# Tuning a nanobody against bacterial acylphosphatase

Target, a bacterial acylphosphatase: MTRSYHCVVTGKVQGVFFRAWVNDQAVALNLNGWVRNLNDGKIEVLLQGDEAKVAEMRTRLLVGPPLSQVADLKCEWMDYDTEHKGFEIR

Starting nanobody: QLQLVESGGGLVQAGGSMRLSCAASGFSNILVMGWHRQAPGKQRELVAKIGSGLTIFDDSVKGRFTISRDNTKNTVYLQMNSLKVEDTAVYYCAALTAYGSGVDSYWGQGTQVTVSS

Predicted structure:
Amino acid sequence: MTRSYHCVVTGKVQGVFFRAWVNDQAVALNLNGWVRNLNDGKIEVLLQGDEAKVAEMRTRLLVGPPLSQVADLKCEWMDYDTEHKGFEIR
Amino acid sequence: QLQLVESGGGLVQAGGSMRLSCAASGFSNILVMGWHRQAPGKQRELVAKIGSGLTIFDDSVKGRFTISRDNTKNTVYLQMNSLKVEDTAVYYCAALTAYGSGVDSYWGQGTQVTVSS
């Protein structure tokens, strides 16, 4: 079973290049998974990889890209997700 | 026990500079530190934040303000240059820590910055 770190990002986070930025950060940290916009204006991120790098990515999500204003972040581990190979924007 | 203490506020002329400091005590691990401000009659807004070597600034202060953090002292600094009257506000230090599946936010008492023309 592959462990995934599932995060929901709340704030001024859509329309600010957030997904592209997340992709760049995840690739730099050698993390797999995906990022997508949610219909309610939030961002959903799934992360797989080294736990220390996942923790660093969590801190980066709290900061966000230059045009964003991250107000909240909720993350939890999921123990039965499928393995992702690479990182994608959905 | 957990405490954020701001210092450095006061009165300054427009065009001047001011440096705010915020010392955190009692915390074991702070992920992000930053500054928010609240002008009279307005909502509290983000000014700047720093974490994992990344920084973010509100557009109204870009190029004029810088933020830095001394992790050995758990202290964050806000250097404010080219101050404008519209920068007048109470400035609050904020710290975010990991807690369970989320984060906990901690706030200082605030320090008044008044920019006179």

All structures and binding effects described here come from computation, not from experiment.

## Round 1: G51P

Gly51, in the binder's CDR2, lay just within reach of target Thr59 and Val63. Replacing it with proline was predicted to destabilize the complex severely, and no reliable binding pose emerged. Glycine needs little room and allows unusual backbone angles, either of which may have mattered here.

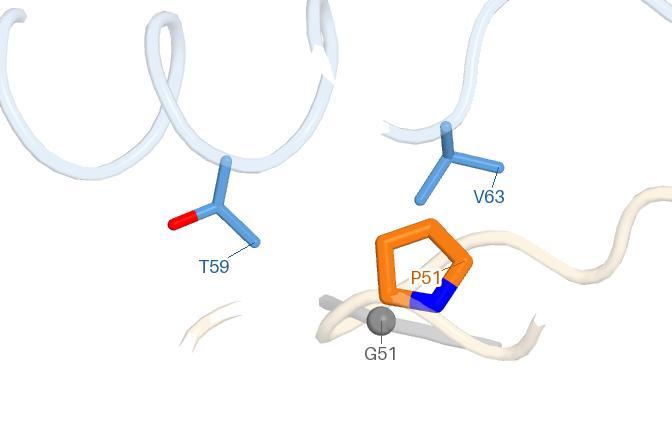
G51P overlaid on the parent's pose, with the old residue in gray, the new one in orange and target Thr59 and Val63 in blue. These views use one predicted model apiece and draw its polar contacts as dashes; only those that persist from model to model count as bonds in the text.

## Round 2: K49I

Isoleucine replaced CDR2 Lys49, which hydrogen-bonded to the target backbone at Leu62 and Val63 and rested against Val63. The variant ranked far lower and could not be placed with confidence. Lysine can donate hydrogen bonds to carbonyls exposed at a helix end, a role that a hydrocarbon side chain presumably left unfilled.

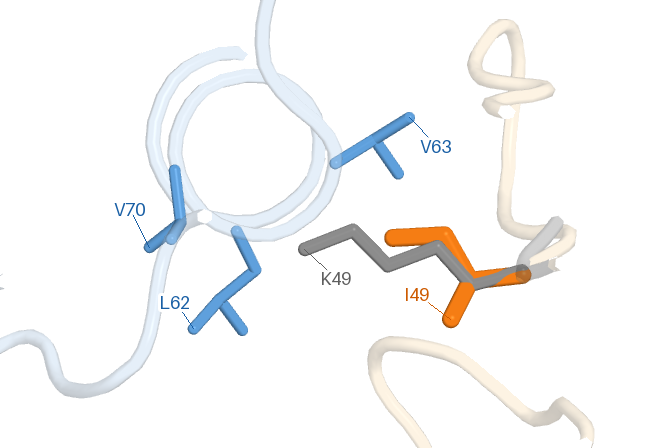
K49I superimposed on the parent's pose, beside target Leu62, Val63 and Val70.

## Round 3: A98P

In CDR3, Ala98 only grazed target Arg58. With proline in its place, computed binding went up, and A98P joined the parent sequence. Pro98 made the same marginal contact, so the contacts did not explain the gain. Its ring may have steadied the loop in a shape suited to the target.

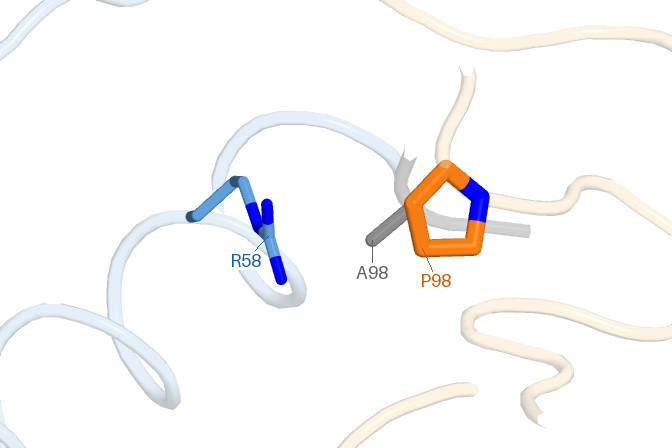
A98P next to target Arg58.

## Round 4: L31G+G51V+L54F

These mutations altered CDR1 Leu31, which lay against target Leu62; CDR2 Gly51, near target Thr59 and Val63; and CDR2 Leu54, which met target Trp21 and Arg60. The combination was expected to be a much weaker binder, and its pose was uncertain. Lost packing at position 31 or crowding in CDR2 could have been responsible, but the effects could not be separated.

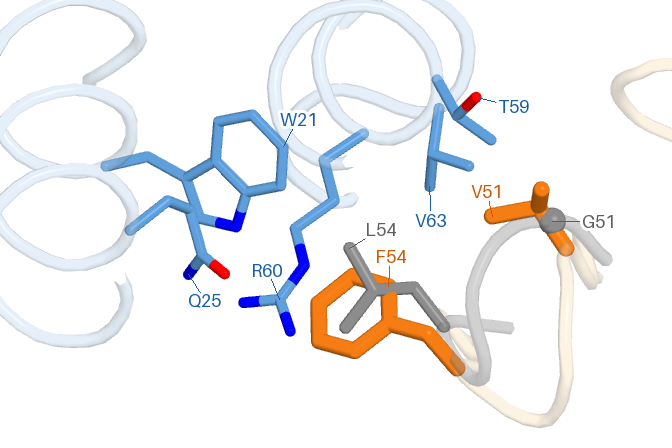
L54F and G51V with target Trp21, Gln25, Thr59, Arg60 and Val63.

## Round 5: L31I

Binder Leu31, in contact with target Leu62, was exchanged for its isomer isoleucine. Computed binding fell sharply, leaving no dependable pose. Because size and hydrophobicity were preserved, shape was the likely issue: isoleucine branches closer to the backbone than leucine does.

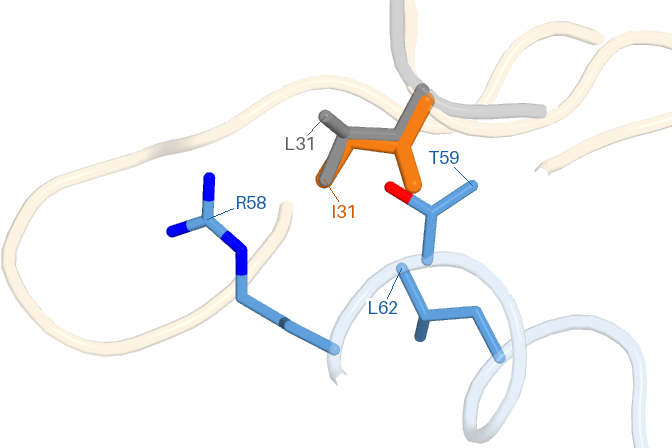
L31I laid onto the parent's pose, with target Arg58, Thr59 and Leu62.

## Round 6: L31F

The same CDR1 leucine, a neighbor of target Leu62, became phenylalanine. This variant ranked far below the parent sequence, and its contacts could not be assigned reliably. A larger, flat ring may have fitted poorly against the target helix despite being hydrophobic.

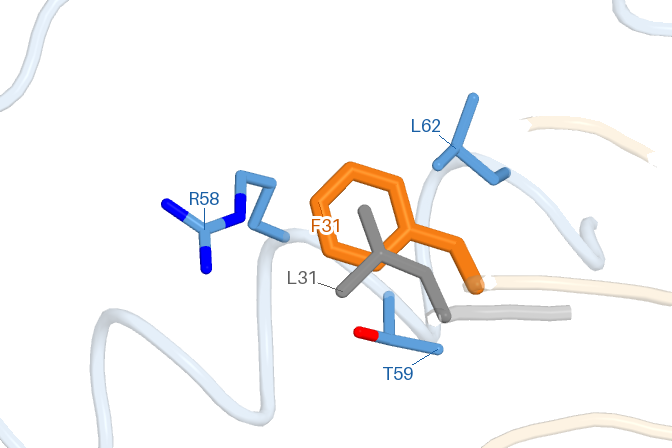
L31F near target Arg58, Thr59 and Leu62.

## Round 7: N29G+L31Y+V103T

CDR1 Asn29 had no lasting contact with the target, whereas CDR1 Leu31 and CDR3 Val103 both leaned on target Leu62. Mutating them together was predicted to destabilize the complex greatly, and no convincing pose resulted. Added bulk and hydroxyl groups around the target leucine may have spoiled the packing, though a loop loosened by glycine could also have contributed.

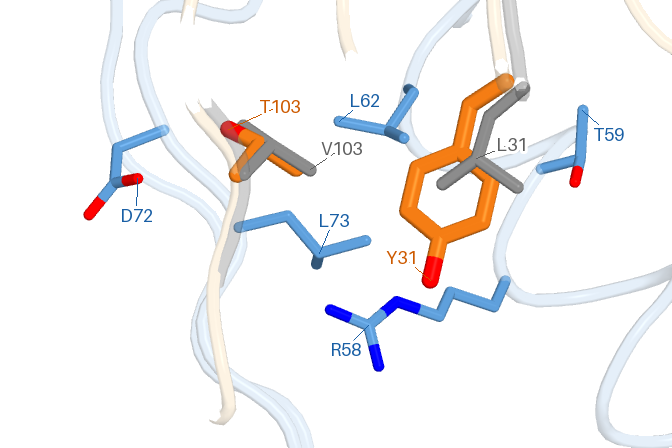
V103T and L31Y with target Arg58, Thr59, Leu62, Asp72 and Leu73.

## Round 8: G51N

Asparagine took the place of binder Gly51, which skimmed target Thr59 and Val63. The result was expected to bind much more weakly and had no well-defined pose. Asparagine tolerates some of glycine's unusual backbone angles, so lack of space was a plausible explanation for both this result and that of proline.

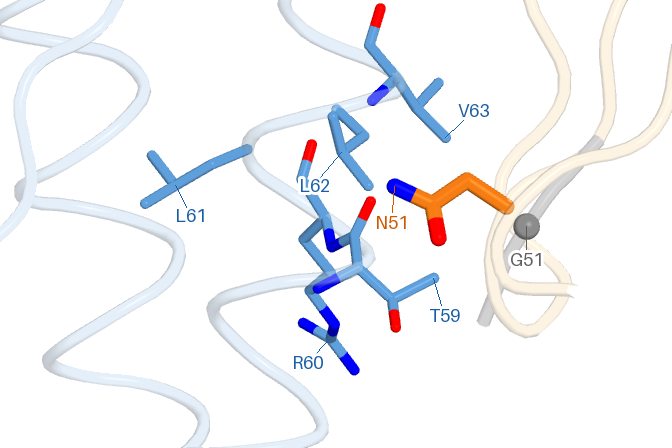
G51N overlaid on the parent's pose, alongside target Thr59, Arg60, Leu61, Leu62 and Val63.

## Round 9: S101V

CDR3 Ser101, whose backbone hydrogen-bonded to that of target Cys75, was changed to valine. The variant ranked lower. Val101 kept the backbone bond and added packing against target Lys74 and Glu76, so lost contacts were not the explanation. A branched, nonpolar side chain may have been a poor match for this charged stretch of strand.

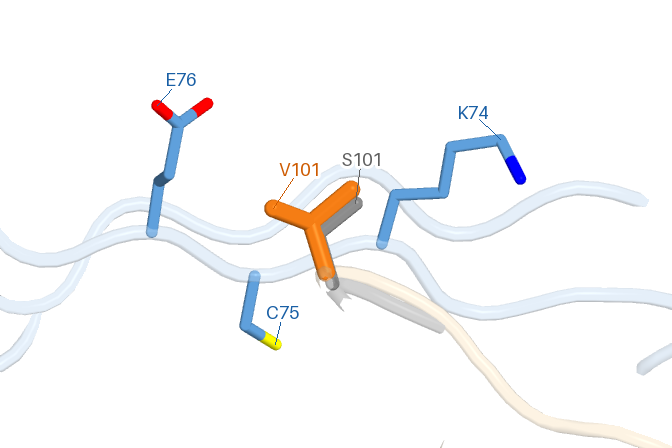
S101V beside target Lys74, Cys75 and Glu76.

## Round 10: K49L

Leucine was substituted for binder Lys49, the hydrogen-bond donor to the backbone of target Leu62 and Val63. Computed binding dropped steeply, with no trustworthy pose. Since leucine fared like isoleucine, the likely cause was the loss of lysine's reach and amino group, regardless of branching.

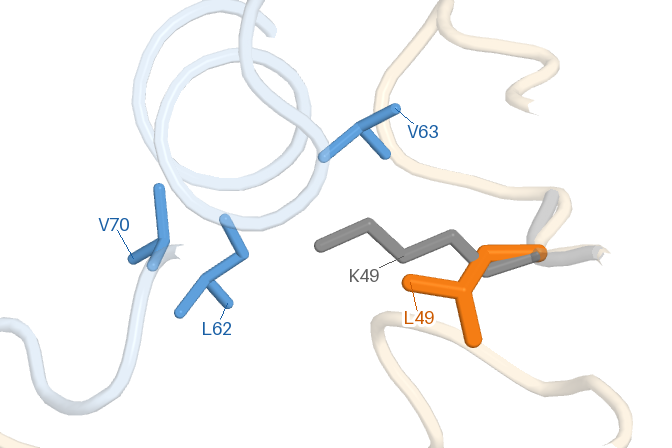
K49L placed on the parent's pose, with target Leu62, Val63 and Val70.

## Round 11: V32M

CDR1 Val32 nestled against target Leu62 and Val63. Methionine here was predicted to be strongly destabilizing, and the binder's placement became uncertain. The longer side chain probably needed more room than this part of the interface offered.

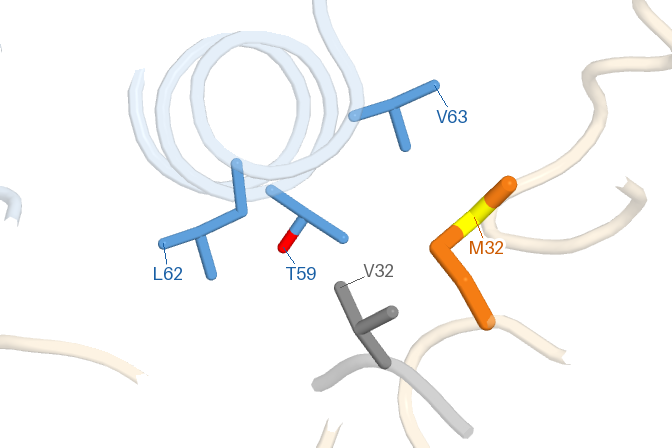
V32M with target Thr59, Leu62 and Val63.

## Round 12: L96Y

Tyrosine replaced CDR3 Leu96, another residue touching target Leu62. The variant ranked higher, and the parent sequence became L96Y+A98P.

Tyr96 still packed against Leu62, while the surrounding contacts shifted. Binder Leu31 reached target Arg58, framework Leu46 met target Gln69, and binder Lys49 gained a hydrogen bond to the backbone of target Val70 while losing its contacts with Val63. Binder Leu54 also parted from target Trp21. The aromatic ring may have filled the space beside Leu62 better and reseated the nanobody.

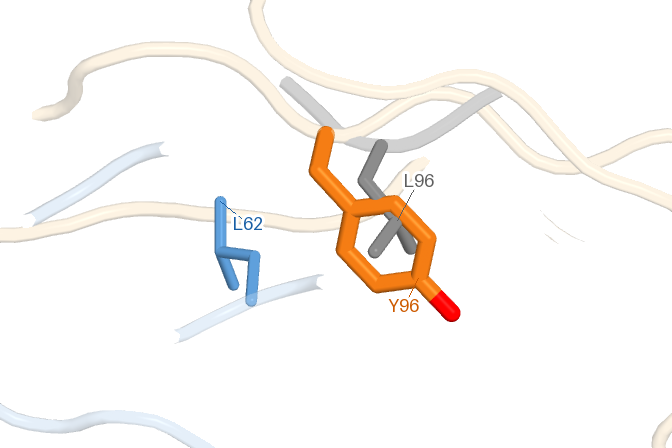
L96Y against target Leu62.

## Round 13: I56L

CDR2 Ile56, which sat on target Val63 and Pro66, became leucine. Computed binding went down. Leu56 touched the same residues, but a hydrogen bond between binder Asp58 and target Gln69 disappeared. Moving the branch point away from the backbone may have nudged the adjoining part of CDR2.

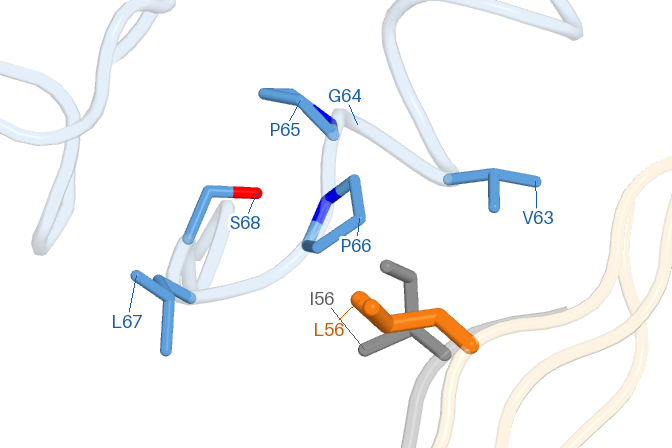
I56L with target Val63, Gly64, Pro65, Pro66, Leu67 and Ser68.

## Round 14: S101N

In the current parent sequence, binder Ser101 hydrogen-bonded to the backbone of target Cys75, touched target Glu76 and bonded through its own backbone to target Tyr5. The asparagine variant was expected to be a weaker binder. It retained the Tyr5 and Glu76 contacts and reached target Trp77, but lost the bond to Cys75. The added packing apparently did not make up for that bond.

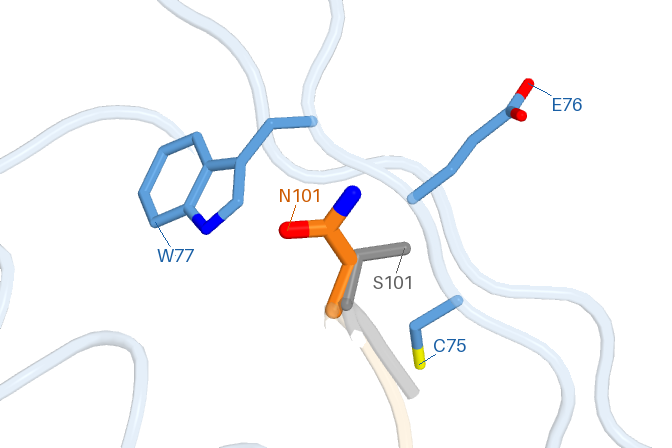
S101N near target Cys75, Glu76 and Trp77.

## Round 15: I56V+Y96F+S101D

This round shortened binder Ile56, which contacted target Val63 and Pro66, and removed the hydroxyl from binder Tyr96, which contacted target Leu62. It also put aspartate in place of binder Ser101, the partner of target Tyr5, Cys75 and Glu76. Together the mutations were predicted to stabilize the complex, and all were carried forward with A98P.

Val56 kept only the Val63 contact, Phe96 stayed on Leu62, and binder Lys49 regained its packing on Val63. Asp101 held on to Tyr5 and Glu76, packed against target Trp77 and hydrogen-bonded to its backbone instead of that of Cys75. This new attachment to the strand may have helped, but no mutation was tested alone.

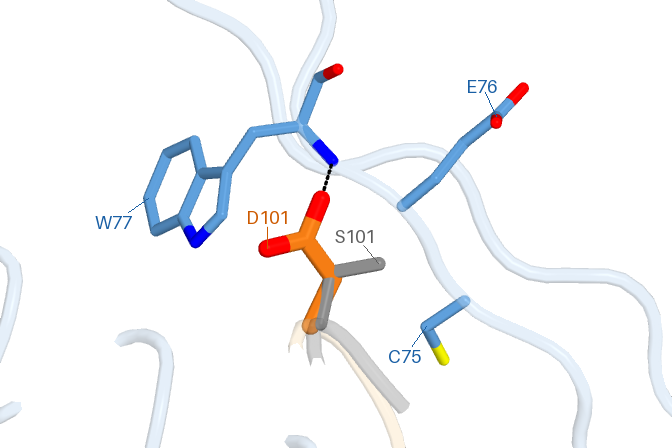
S101D beside target Cys75, Glu76 and Trp77.

## Round 16: S52N

CDR2 Ser52 hydrogen-bonded to target Glu56 and lay against target Thr59. With asparagine there, the design ranked lower. Asn52 preserved the Thr59 contact but not the hydrogen bond, suggesting that serine's short side chain positioned its hydroxyl better for the carboxylate.

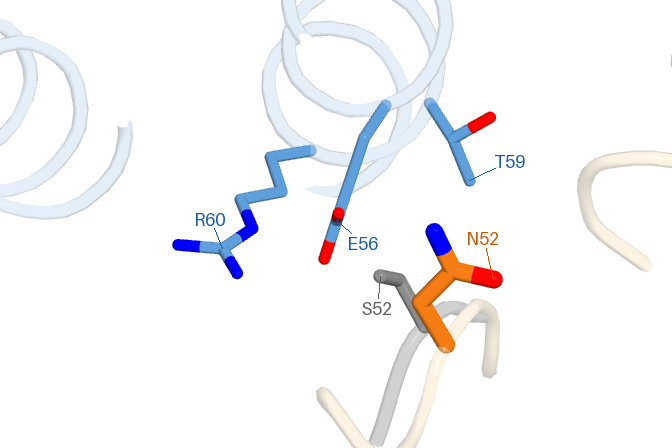
S52N with target Glu56, Thr59 and Arg60.

## Round 17: D101F

Phenylalanine replaced binder Asp101, which engaged target Tyr5, Glu76 and Trp77. Computed binding went down by a wide margin. Phe101 maintained the packing and the backbone bond to Tyr5, but the hydrogen bond to the Trp77 backbone was gone. Taken with valine and asparagine, this suggested a preference for a small polar side chain that bonds to the strand's backbone.

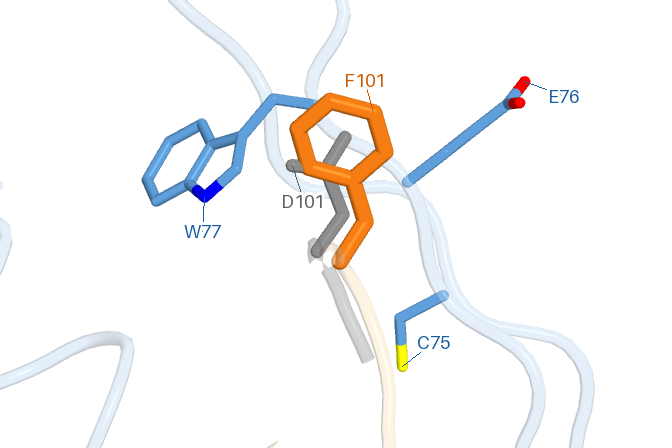
D101F alongside target Cys75, Glu76 and Trp77.

## Round 18: F57Y

CDR2 Phe57, which only brushed target Pro66, was changed to tyrosine. Predicted binding was essentially unchanged, and the parent sequence kept phenylalanine. Tyr57 remained just as peripheral, so its hydroxyl probably had little to engage or disturb.

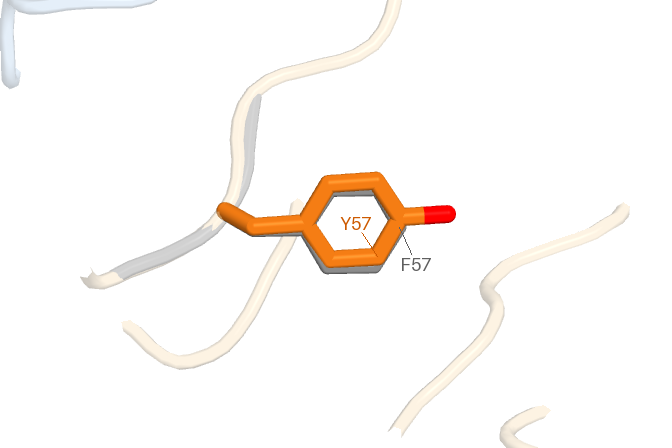
F57Y, with no target residue near enough to be drawn.

## Round 19: K49L

Leucine was tried again at binder Lys49, which by now hydrogen-bonded to the backbone of target Leu62 and Val70 and packed against Val63. The variant ranked far lower and lacked a credible pose. The mutations accumulated elsewhere had apparently not made lysine's hydrogen bonds dispensable.

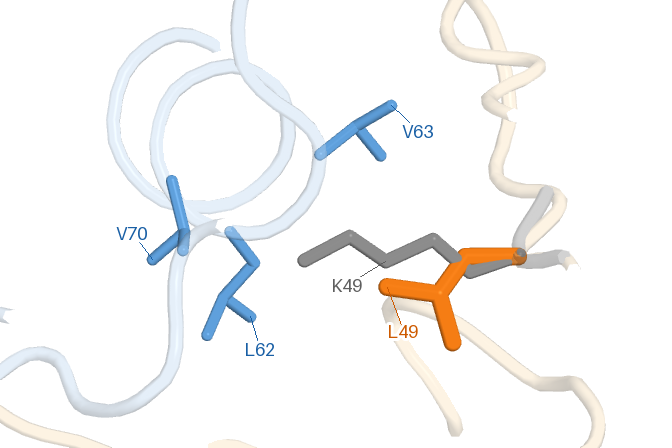
K49L superimposed on the parent's pose, near target Leu62, Val63 and Val70.

## The final design and what the target favors

The best design was that of round 15, carrying I56V+L96F+A98P+S101D relative to the start. It ranked far higher than the starting nanobody, and its interface was predicted with confidence.

Final sequence: QLQLVESGGGLVQAGGSMRLSCAASGFSNILVMGWHRQAPGKQRELVAKIGSGLTVFDDSVKGRFTISRDNTKNTVYLQMNSLKVEDTAVYYCAAFTPYGDGVDSYWGQGTQVTVSS

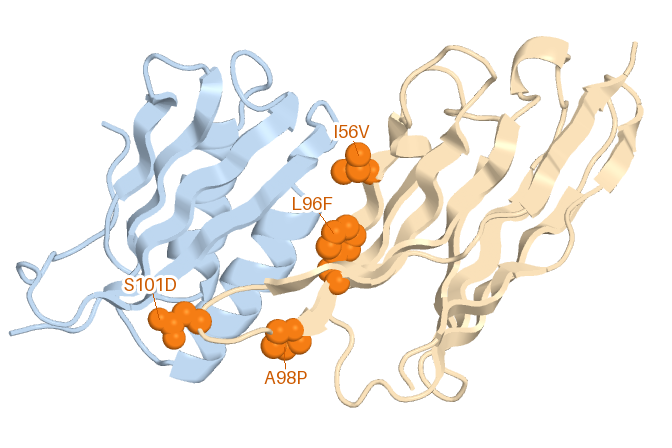
The whole final complex, with the target in pale blue, the binder in pale orange and side chains that differ from the start as orange spheres.

The predictions favored a closely fitted hydrophobic cluster around target Leu62 and Val63, formed by binder Leu31, Val32, Leu54, Val56, Phe96 and Val103. They preferred leucine at 31, compact valine at 32, an aromatic ring at 96 and, apparently, a side chain branched near the backbone at 56. Positions 54 and 103 were never mutated alone, so their needs remained less clear. Glycine at 51 and proline at 98 were also favored, perhaps for clearance and loop shape.

Around this cluster, the predictions rewarded well-placed hydrogen bonds: binder Lys49 to the target backbone at Leu62 and Val70, Ser52 to target Glu56, possibly Asp58 to target Gln69, and aspartate or serine at 101 to the target strand spanning Cys75 to Trp77. They argued against hydrophobic replacements at binder positions 49 and 101, larger residues at 32, 51 and 52, and treating leucine and isoleucine as interchangeable at 31 or 56.